The target is ribosome-binding factor A from Flexistipes: MQKGGYRDRRVAELLRQEISKLAEFSIKDPRVSGAVIVKVNVTKDLSLARVYVRSMFEDNLDEVLEGLKSSTGFIISQLNKKIRIRKIPDLEFIKDDTIEVASRIEELIEEIHKSDERNN

The starting design is an 82-residue minibinder: MSEKEREEAIENFLEAFEFVLIKKGDQLFDSNKEKYKKGILKLLEEFGFSKEDREYLLEEIIDMVEDAKEDPEFLEKVKKAR

Predicted starting complex, target first:
């Protein structure tokens, strides 16, 4: 049994690193090409890992997510061989749209700023 | 939308807003509350949040912006992010 909270962060980063390597070098499904594993959040009991995914290529993220979902069994099998933790979590692959959300917020702030300069 | 997906969307939006506020928040500091409220609410509608969630998010974001305007630690973070 490891000590409290920072074990969970280390497990999450270890999972991120290993899943990234598998996506780049080991998964044969061509849909996974260009997958970027942005971050991993793991529940405290290690039952679930949420894996946030972006694509290096435009407009194929849905295909990337489908390929990763189809490869989940292979990924878990490989993680069991490579990682020495008590339990490998179930994996949920999720679209990371934080950059898109942030971009639209930036546009809003710029619009407000321009309005202040011109009219007030 | 499942409850889990809803909670993730809310959390993701707040996280993205905080990031942008650190980066560009000073462009909002001269604006009055009513101007940026209207803009934020419109953006929240664009992202498809329910009325109830938009009200929650708007309150959280207003608190974040107004606290940031007067928080010396936040102002220091903005300087470092540049």
């Amino acid at each position: 049994m490891q000590k409290g909270g920072y074990r969970d962060r280390r497990v999450a980063e270890l999972l991120r690193q290993e899943i990234s390597k598998l996506a780049e070098f080991s998964i044969k499904d061509p849909r996974v090409s260009g997958a970027v594993i942005v971050k991993v959040n793991v529940t405290k009991d290690l039952s679930l890992a949420r894996v946030y995914v972006r694509s290096m290529f435009e407009d194929n993220l849905d295909e990337v997510l489908e390929g990763l979902k189809s490869s989940t069994g292979f990924i878990i099998s490989q993680l069991n061989k490579k990682i020495r933790i008590r339990k490998i979590p179930d994996l949920e692959f999720i679209k990371d749209d934080t950059i898109e959300v942030a971009s639209r917020i930036e546009e809003l702030i710029e619009e407000i700023h321009k309005s202040d300069e011109r009219n007030n | 939308m499942s409850e889990k997906e809803r909670e993730e969307a809310i959390e993701n939006f707040l996280e993205a807003f905080e990031f942008v506020l650190i980066k560009k928040g000073d462009q909002l500091f001269d604006s009055n509350k009513e101007k940026y409220k209207k803009g934020i609410l419109k953006l929240l509608e664009e992202f498809g949040f329910s009325k109830e969630d938009r009200e929650y998010l708007l309150e959280e974001i207003i608190d974040m912006v107004e606290d940031a305007k007067e928080d010396p630690e936040f102002l220091e973070k903005v300087k470092k992010a540049r």

Much of the site lies along a target helix, where Val101, Ala102, Ile105, Leu108, Ile109 and Ile112 form a hydrophobic stripe edged by Arg104, Glu106 and Asp116. Neighbouring target strands present the more polar Lys39, Asn41, Arg50 and Tyr52, and a loop carries Tyr6, Arg7 and Arg9. The binder starts with its first helix lying across the strands and the stripe, while a loop and its second helix cover more of the target helix.

All structures and binding effects here are computed rather than measured. Each variant is built on the best design so far, called the working design, and compared with it.

## Lys4Thr and Phe13Tyr

After Lys4Thr and Phe13Tyr, both in the first helix, the binder is predicted to hold the target more loosely than the starting design does. Binder Lys4 had formed a salt bridge with target Glu92 while lying against the like-charged Arg50, and binder Phe13 had rested on target Val101 and Ile105.

The variant has no reliable modelled pose, so its new contacts are unknown. A tyrosine hydroxyl may be unwelcome on the hydrophobic stripe, but either replacement could be responsible. Neither is kept.

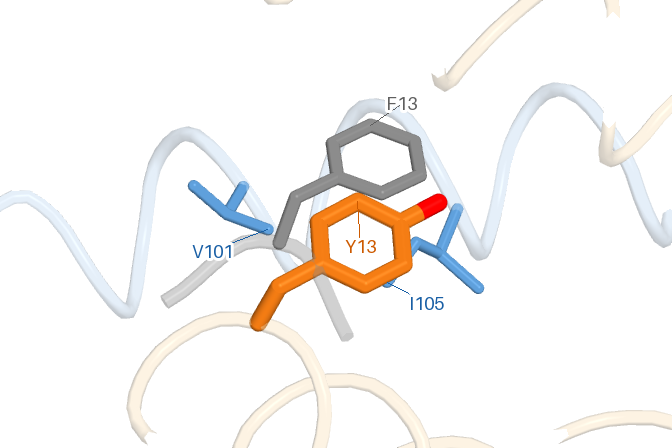
Phe13Tyr beside target Val101 and Ile105, with the old side chain in gray, the new one in orange and target residues in blue. Here and below, any dashes link polar atoms that lie close in one sampled model; the text goes by what most predictions agree on, which may be fewer bonds.

## Leu28Phe

Carrying Leu28Phe, the design is expected to be a weaker binder than the starting one. Leu28, in the binder's loop, had nestled against target Ile109 and Ile112. A rigid ring might fit less easily there, but the variant cannot be placed on the target with confidence, so the cause stays open. Leucine remains.

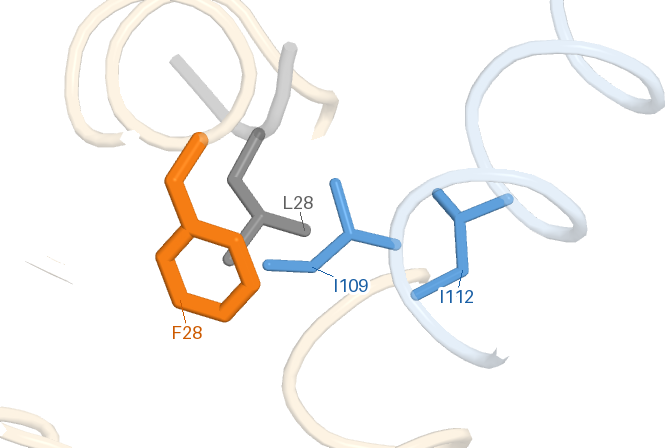
Leu28Phe beside target Ile109 and Ile112.

## Gln27Tyr and Phe47Leu

With Gln27Tyr and Phe47Leu, the binder is predicted to bind much as before. In its loop, Tyr27 lies against target Ile109 and His113, as glutamine did. In its second helix, the smaller Leu47 only grazes target Val101 and Arg104, which phenylalanine had covered.

Elsewhere, binder Lys24 gains a salt bridge to target Glu106 and binder Ala16 meets target Thr98, while binder Leu28 leaves target Ile112. Gains and losses may cancel, and the pair is set aside.

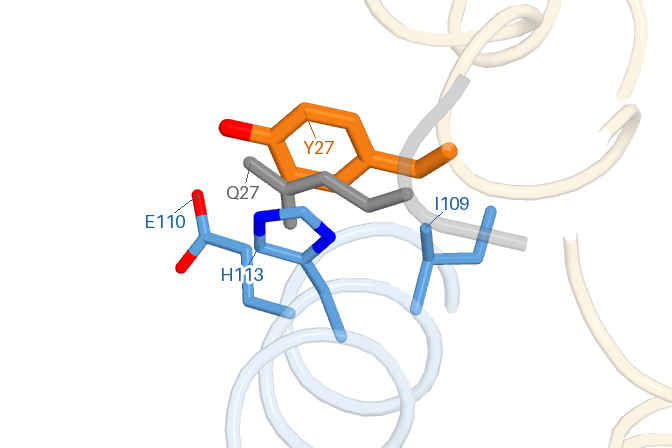
Gln27Tyr beside target Ile109, Glu110 and His113.

## Lys4Ser and Glu8Asp

Lys4Ser with Glu8Asp versus the starting design: far stronger predicted binding. Both sit early in the first helix, facing the target's strands. Ser4 gives up lysine's salt bridge to target Glu92, but removes a positive charge from beside target Arg50 and hydrogen bonds to that residue, partly through backbone.

Binder Asp8 keeps glutamate's salt bridge to Arg50, is no longer close to the negative Glu92, and adds hydrogen bonds to target Asn41 and Tyr52. The shorter side chains seem to trade repulsion for well-placed polar contacts, though this variant cannot divide the credit. Both enter the working design.

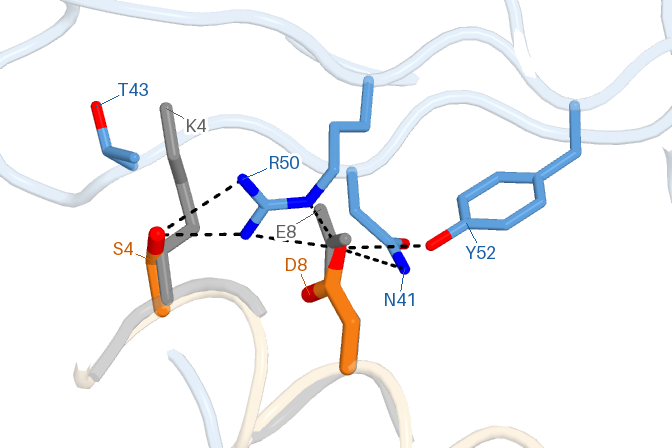
Lys4Ser and Glu8Asp near target Asn41, Thr43, Arg50 and Tyr52, with the old binder laid onto the new pose.

## Asn12Asp and Glu60Trp

The computed effect of Asn12Asp and Glu60Trp on binding is strongly negative. In the first helix, Asp12 turns a hydrogen bond with target Lys39 into a salt bridge. Position 60, in the binder's third helix, has no lasting target contact as either residue. These contacts do not explain the loss, and both replacements are dropped.

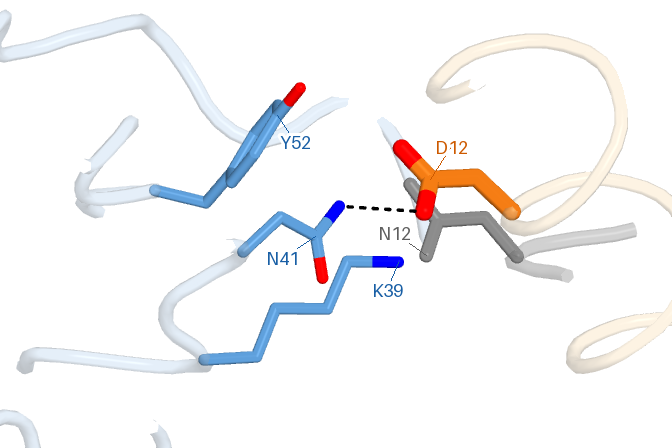
Asn12Asp beside target Lys39, Asn41 and Tyr52.

## Leu28Phe revisited

If Leu28Phe is introduced into the current working design, the predicted verdict is essentially no change. Binder Leu28 now touches only target Ile112, whereas phenylalanine also reaches Ile109. Meanwhile, binder Glu5 loses contact with target Arg50. The same replacement was unfavorable earlier, so its effect appears to depend on the rest of the binder. It is not kept.

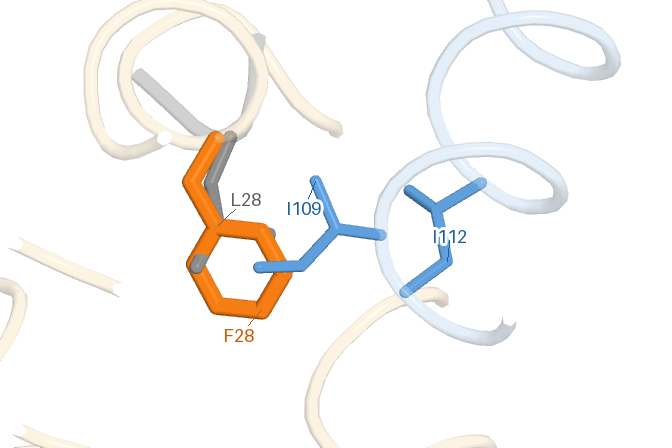
Leu28Phe with target Ile109 and Ile112.

## Val20Thr

After Val20Thr, the modelled binder holds on about as tightly as the working design. Val20, in the first helix, touches target Ala102, Ile105 and Glu106, and threonine retains the latter two. Its similar shape, at a spot where the stripe meets a charged residue, may explain why the hydroxyl is tolerated. Valine stays.

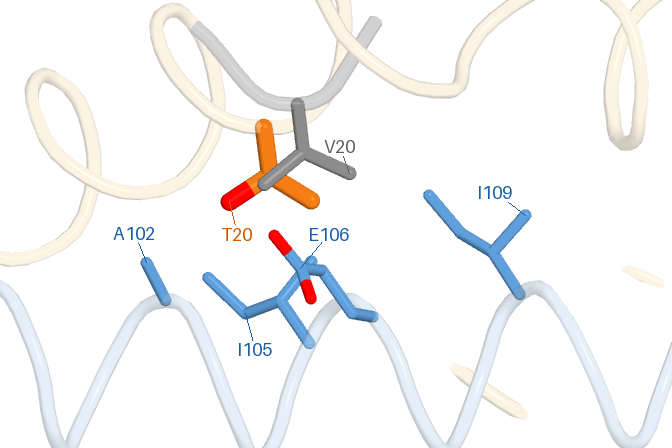
Val20Thr among target Ala102, Ile105, Glu106 and Ile109.

## Asp8Glu

Carrying Asp8Glu, the binder is predicted to be weaker than the working design. The restored glutamate still hydrogen bonds to target Asn41 and Tyr52, but the salt bridge to target Arg50 is gone. Glutamate made that bridge in the starting design, so the likely difficulty is serving all these partners at once with a longer side chain. Asp8 is retained.

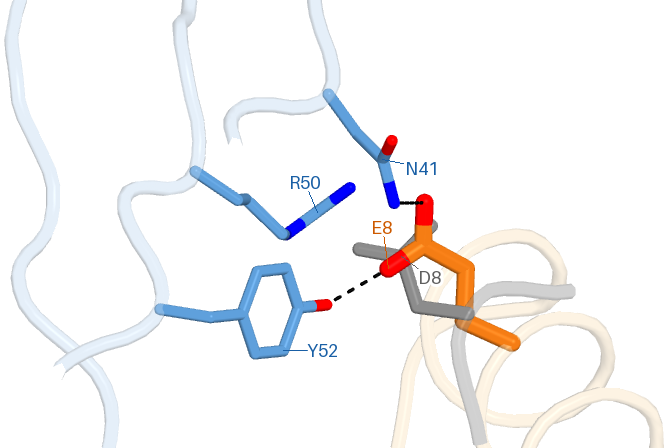
Asp8Glu beside target Asn41, Arg50 and Tyr52.

## Glu15Trp

With Glu15Trp, the binder is expected to bind more avidly. Glu15, in the first helix, had formed a salt bridge with target Lys39. Tryptophan instead lies against Lys39 and target Thr98, plausibly because its broad ring can cover their nonpolar portions.

Binder Glu11 takes over the pairing with Lys39 and also bridges to target Arg7, although binder Asn12 loses its hydrogen bond to Lys39. The interface seems to gain packing without sacrificing charge pairing. Trp15 joins the working design.

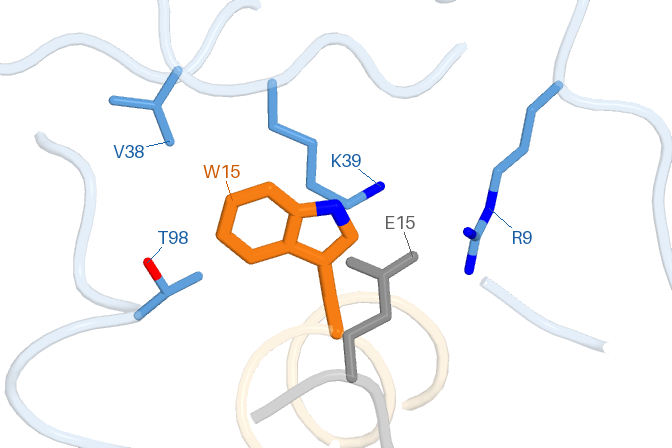
Glu15Trp among target Arg9, Val38, Lys39 and Thr98.

## Leu14Ile

Leu14Ile versus the working design: stronger computed binding. Leucine at this first-helix position had no persistent target contact, while isoleucine rests against target Arg7. Binder Glu18 also gains packing and a hydrogen bond with target Tyr6, and binder Ala81 gains a backbone hydrogen bond with target Arg9.

Isoleucine branches closer to the backbone than leucine, and that shape may help the target's loop settle against the binder. Ile14 is carried forward.

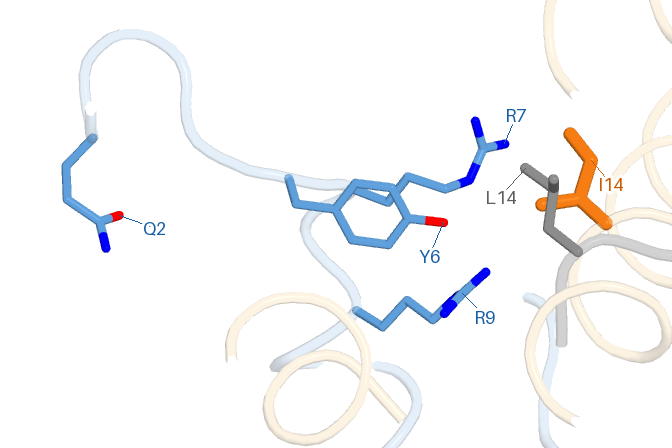
Leu14Ile near target Gln2, Tyr6, Arg7 and Arg9.

## Asp8Asn and Val78Trp

The predicted effect of Asp8Asn and Val78Trp is sharply negative. Binder Asn8 offers target Arg50 a hydrogen bond in place of a salt bridge and loses touch with target Asn41 and Tyr52. In the binder's fourth helix, Val78 had leaned on target Tyr6, but the bulkier tryptophan finds no stable partner.

The pose shifts, and binder Glu11 loses its salt bridges to target Arg7 and Arg9. Lost charge, added bulk or both could be the cause. Neither replacement is kept.

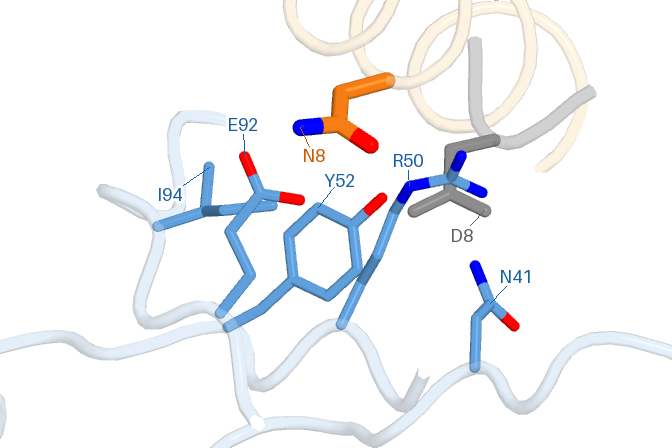
Asp8Asn near target Asn41, Arg50, Tyr52, Glu92 and Ile94.

## Lys23Tyr

If Lys23Tyr is introduced, the prediction is impaired binding. Lys23, late in the first helix, lies against target Glu106 and forms a salt bridge with it. The uncharged tyrosine makes no consistent contact, and binder Glu18 and Phe74 also let go of target Tyr6. The lost charge pair probably contributes, and lysine stays.

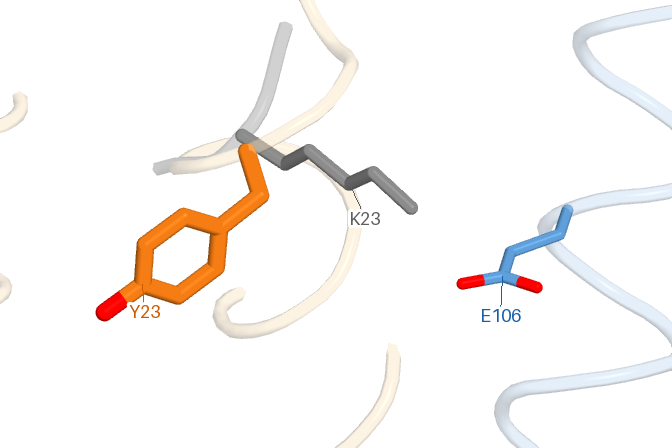
Lys23Tyr beside target Glu106.

## Lys23Tyr and Ile40Leu

After Lys23Tyr and Ile40Leu together, the binder is predicted to hold on about as tightly as the working design. Binder Tyr23 again lacks a partner. In the second helix, however, Leu40 sits against target Leu108, which isoleucine only brushed.

Since Lys23Tyr alone was unfavorable, Ile40Leu appears to compensate, perhaps through closer hydrophobic packing. It is not tested alone, and the pair is not adopted.

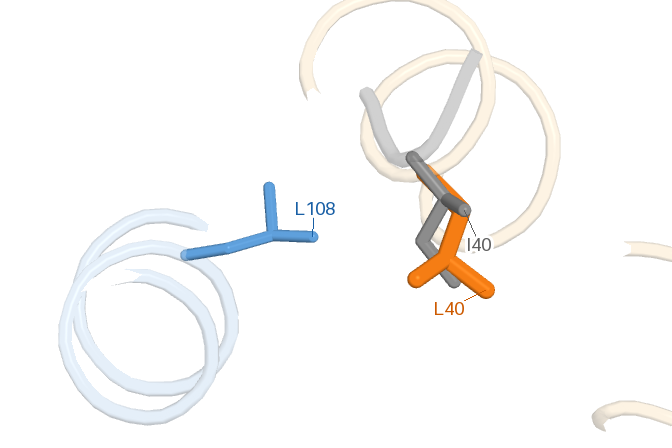
Ile40Leu beside target Leu108.

## Asp8Lys

Carrying Asp8Lys, the design is expected to be a far weaker binder. Aspartate's contacts with target Asn41 and Tyr52 vanish, and its salt bridge to target Arg50 gives way to neighbouring positive charges. Lysine does pair with target Glu92 and touch Ile94, but binder Ser4 loses its backbone hydrogen bond to Arg50, and binder Glu11 parts from target Arg7 and Arg9. Reversing the charge seems to disrupt the wider polar network, so Asp8 remains.

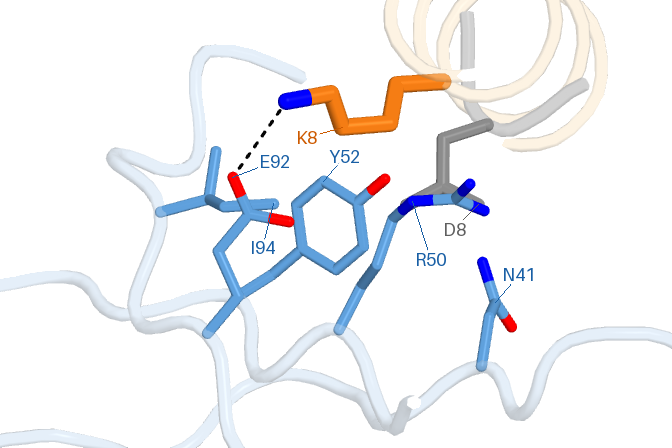
Asp8Lys near target Asn41, Arg50, Tyr52, Glu92 and Ile94.

## Ser4Lys

With Ser4Lys, the binder is predicted to bind less avidly. The restored lysine touches target Leu48 but makes none of serine's hydrogen bonds to target Arg50. Together with Asp8Glu, this reversal suggests that Ser4 and Asp8 each contribute to their joint gain. Serine stays.

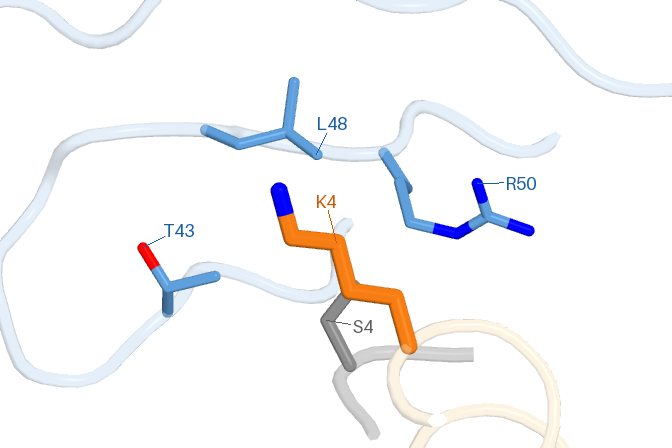
Ser4Lys near target Thr43, Leu48 and Arg50.

## Phe47Leu

The computed effect of Phe47Leu alone is roughly neutral. In the second helix, leucine keeps phenylalanine's contact with target Val101 and loses the one with Arg104. As the earlier paired variant hinted, an aromatic ring seems dispensable here. The working design is unchanged.

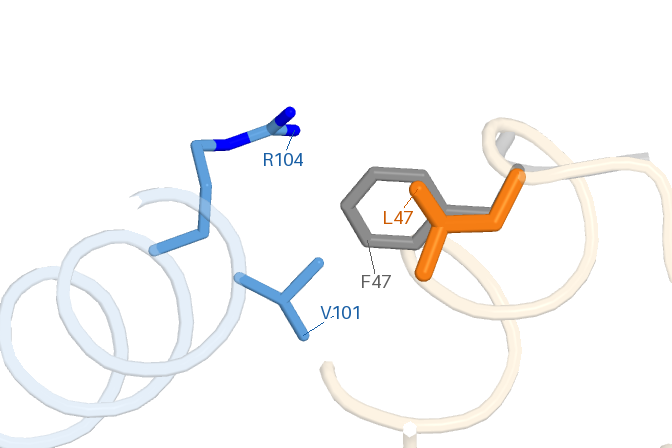
Phe47Leu beside target Val101 and Arg104.

## The resulting design

The best design overall carries Lys4Ser, Glu8Asp, Leu14Ile and Glu15Trp. It is predicted to bind far better than the start, with a confidently modelled interface.

Its sequence is: MSESEREDAIENFIWAFEFVLIKKGDQLFDSNKEKYKKGILKLLEEFGFSKEDREYLLEEIIDMVEDAKEDPEFLEKVKKAR

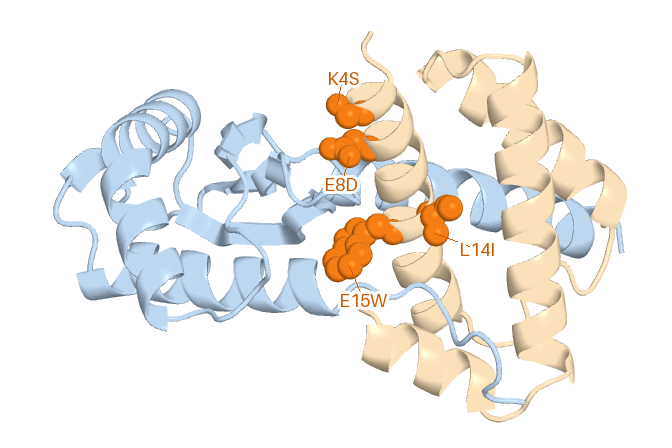
The final complex, with the target in pale blue, the binder in pale orange and side chains that differ from the start as orange spheres.

## What this target wants

At the target's strands, the predictions favor short polar side chains: serine at binder position 4 to hydrogen bond with target Arg50, and aspartate at position 8 to pair with Arg50 while reaching target Asn41 and Tyr52. Further along the binder's first helix, they favor tryptophan at 15 against target Lys39 and Thr98, and isoleucine at 14 against target Arg7. Binder Glu11 and Glu18 complement the positive target loop, while binder Phe74 and Val78 cover its Tyr6.

Along the target helix, the modelled interface rests on hydrophobic binder residues Phe13, Ala16, Phe17, Val20, Leu28, Tyr36, Leu43 and Phe47, with threonine tolerated at 20 and leucine at 47. At its edges, binder Lys23, Lys24, Lys35 and Glu46 pair with target Glu106, Glu110, Asp116 and Arg104, respectively.

The predictions argue against lysine at binder positions 4 or 8, the longer glutamate at 8, and tyrosine at 23 without compensation elsewhere. Phenylalanine at 28 is neutral at best. Replacements that lost ground only in pairs deserve caution, though their individual effects remain unknown.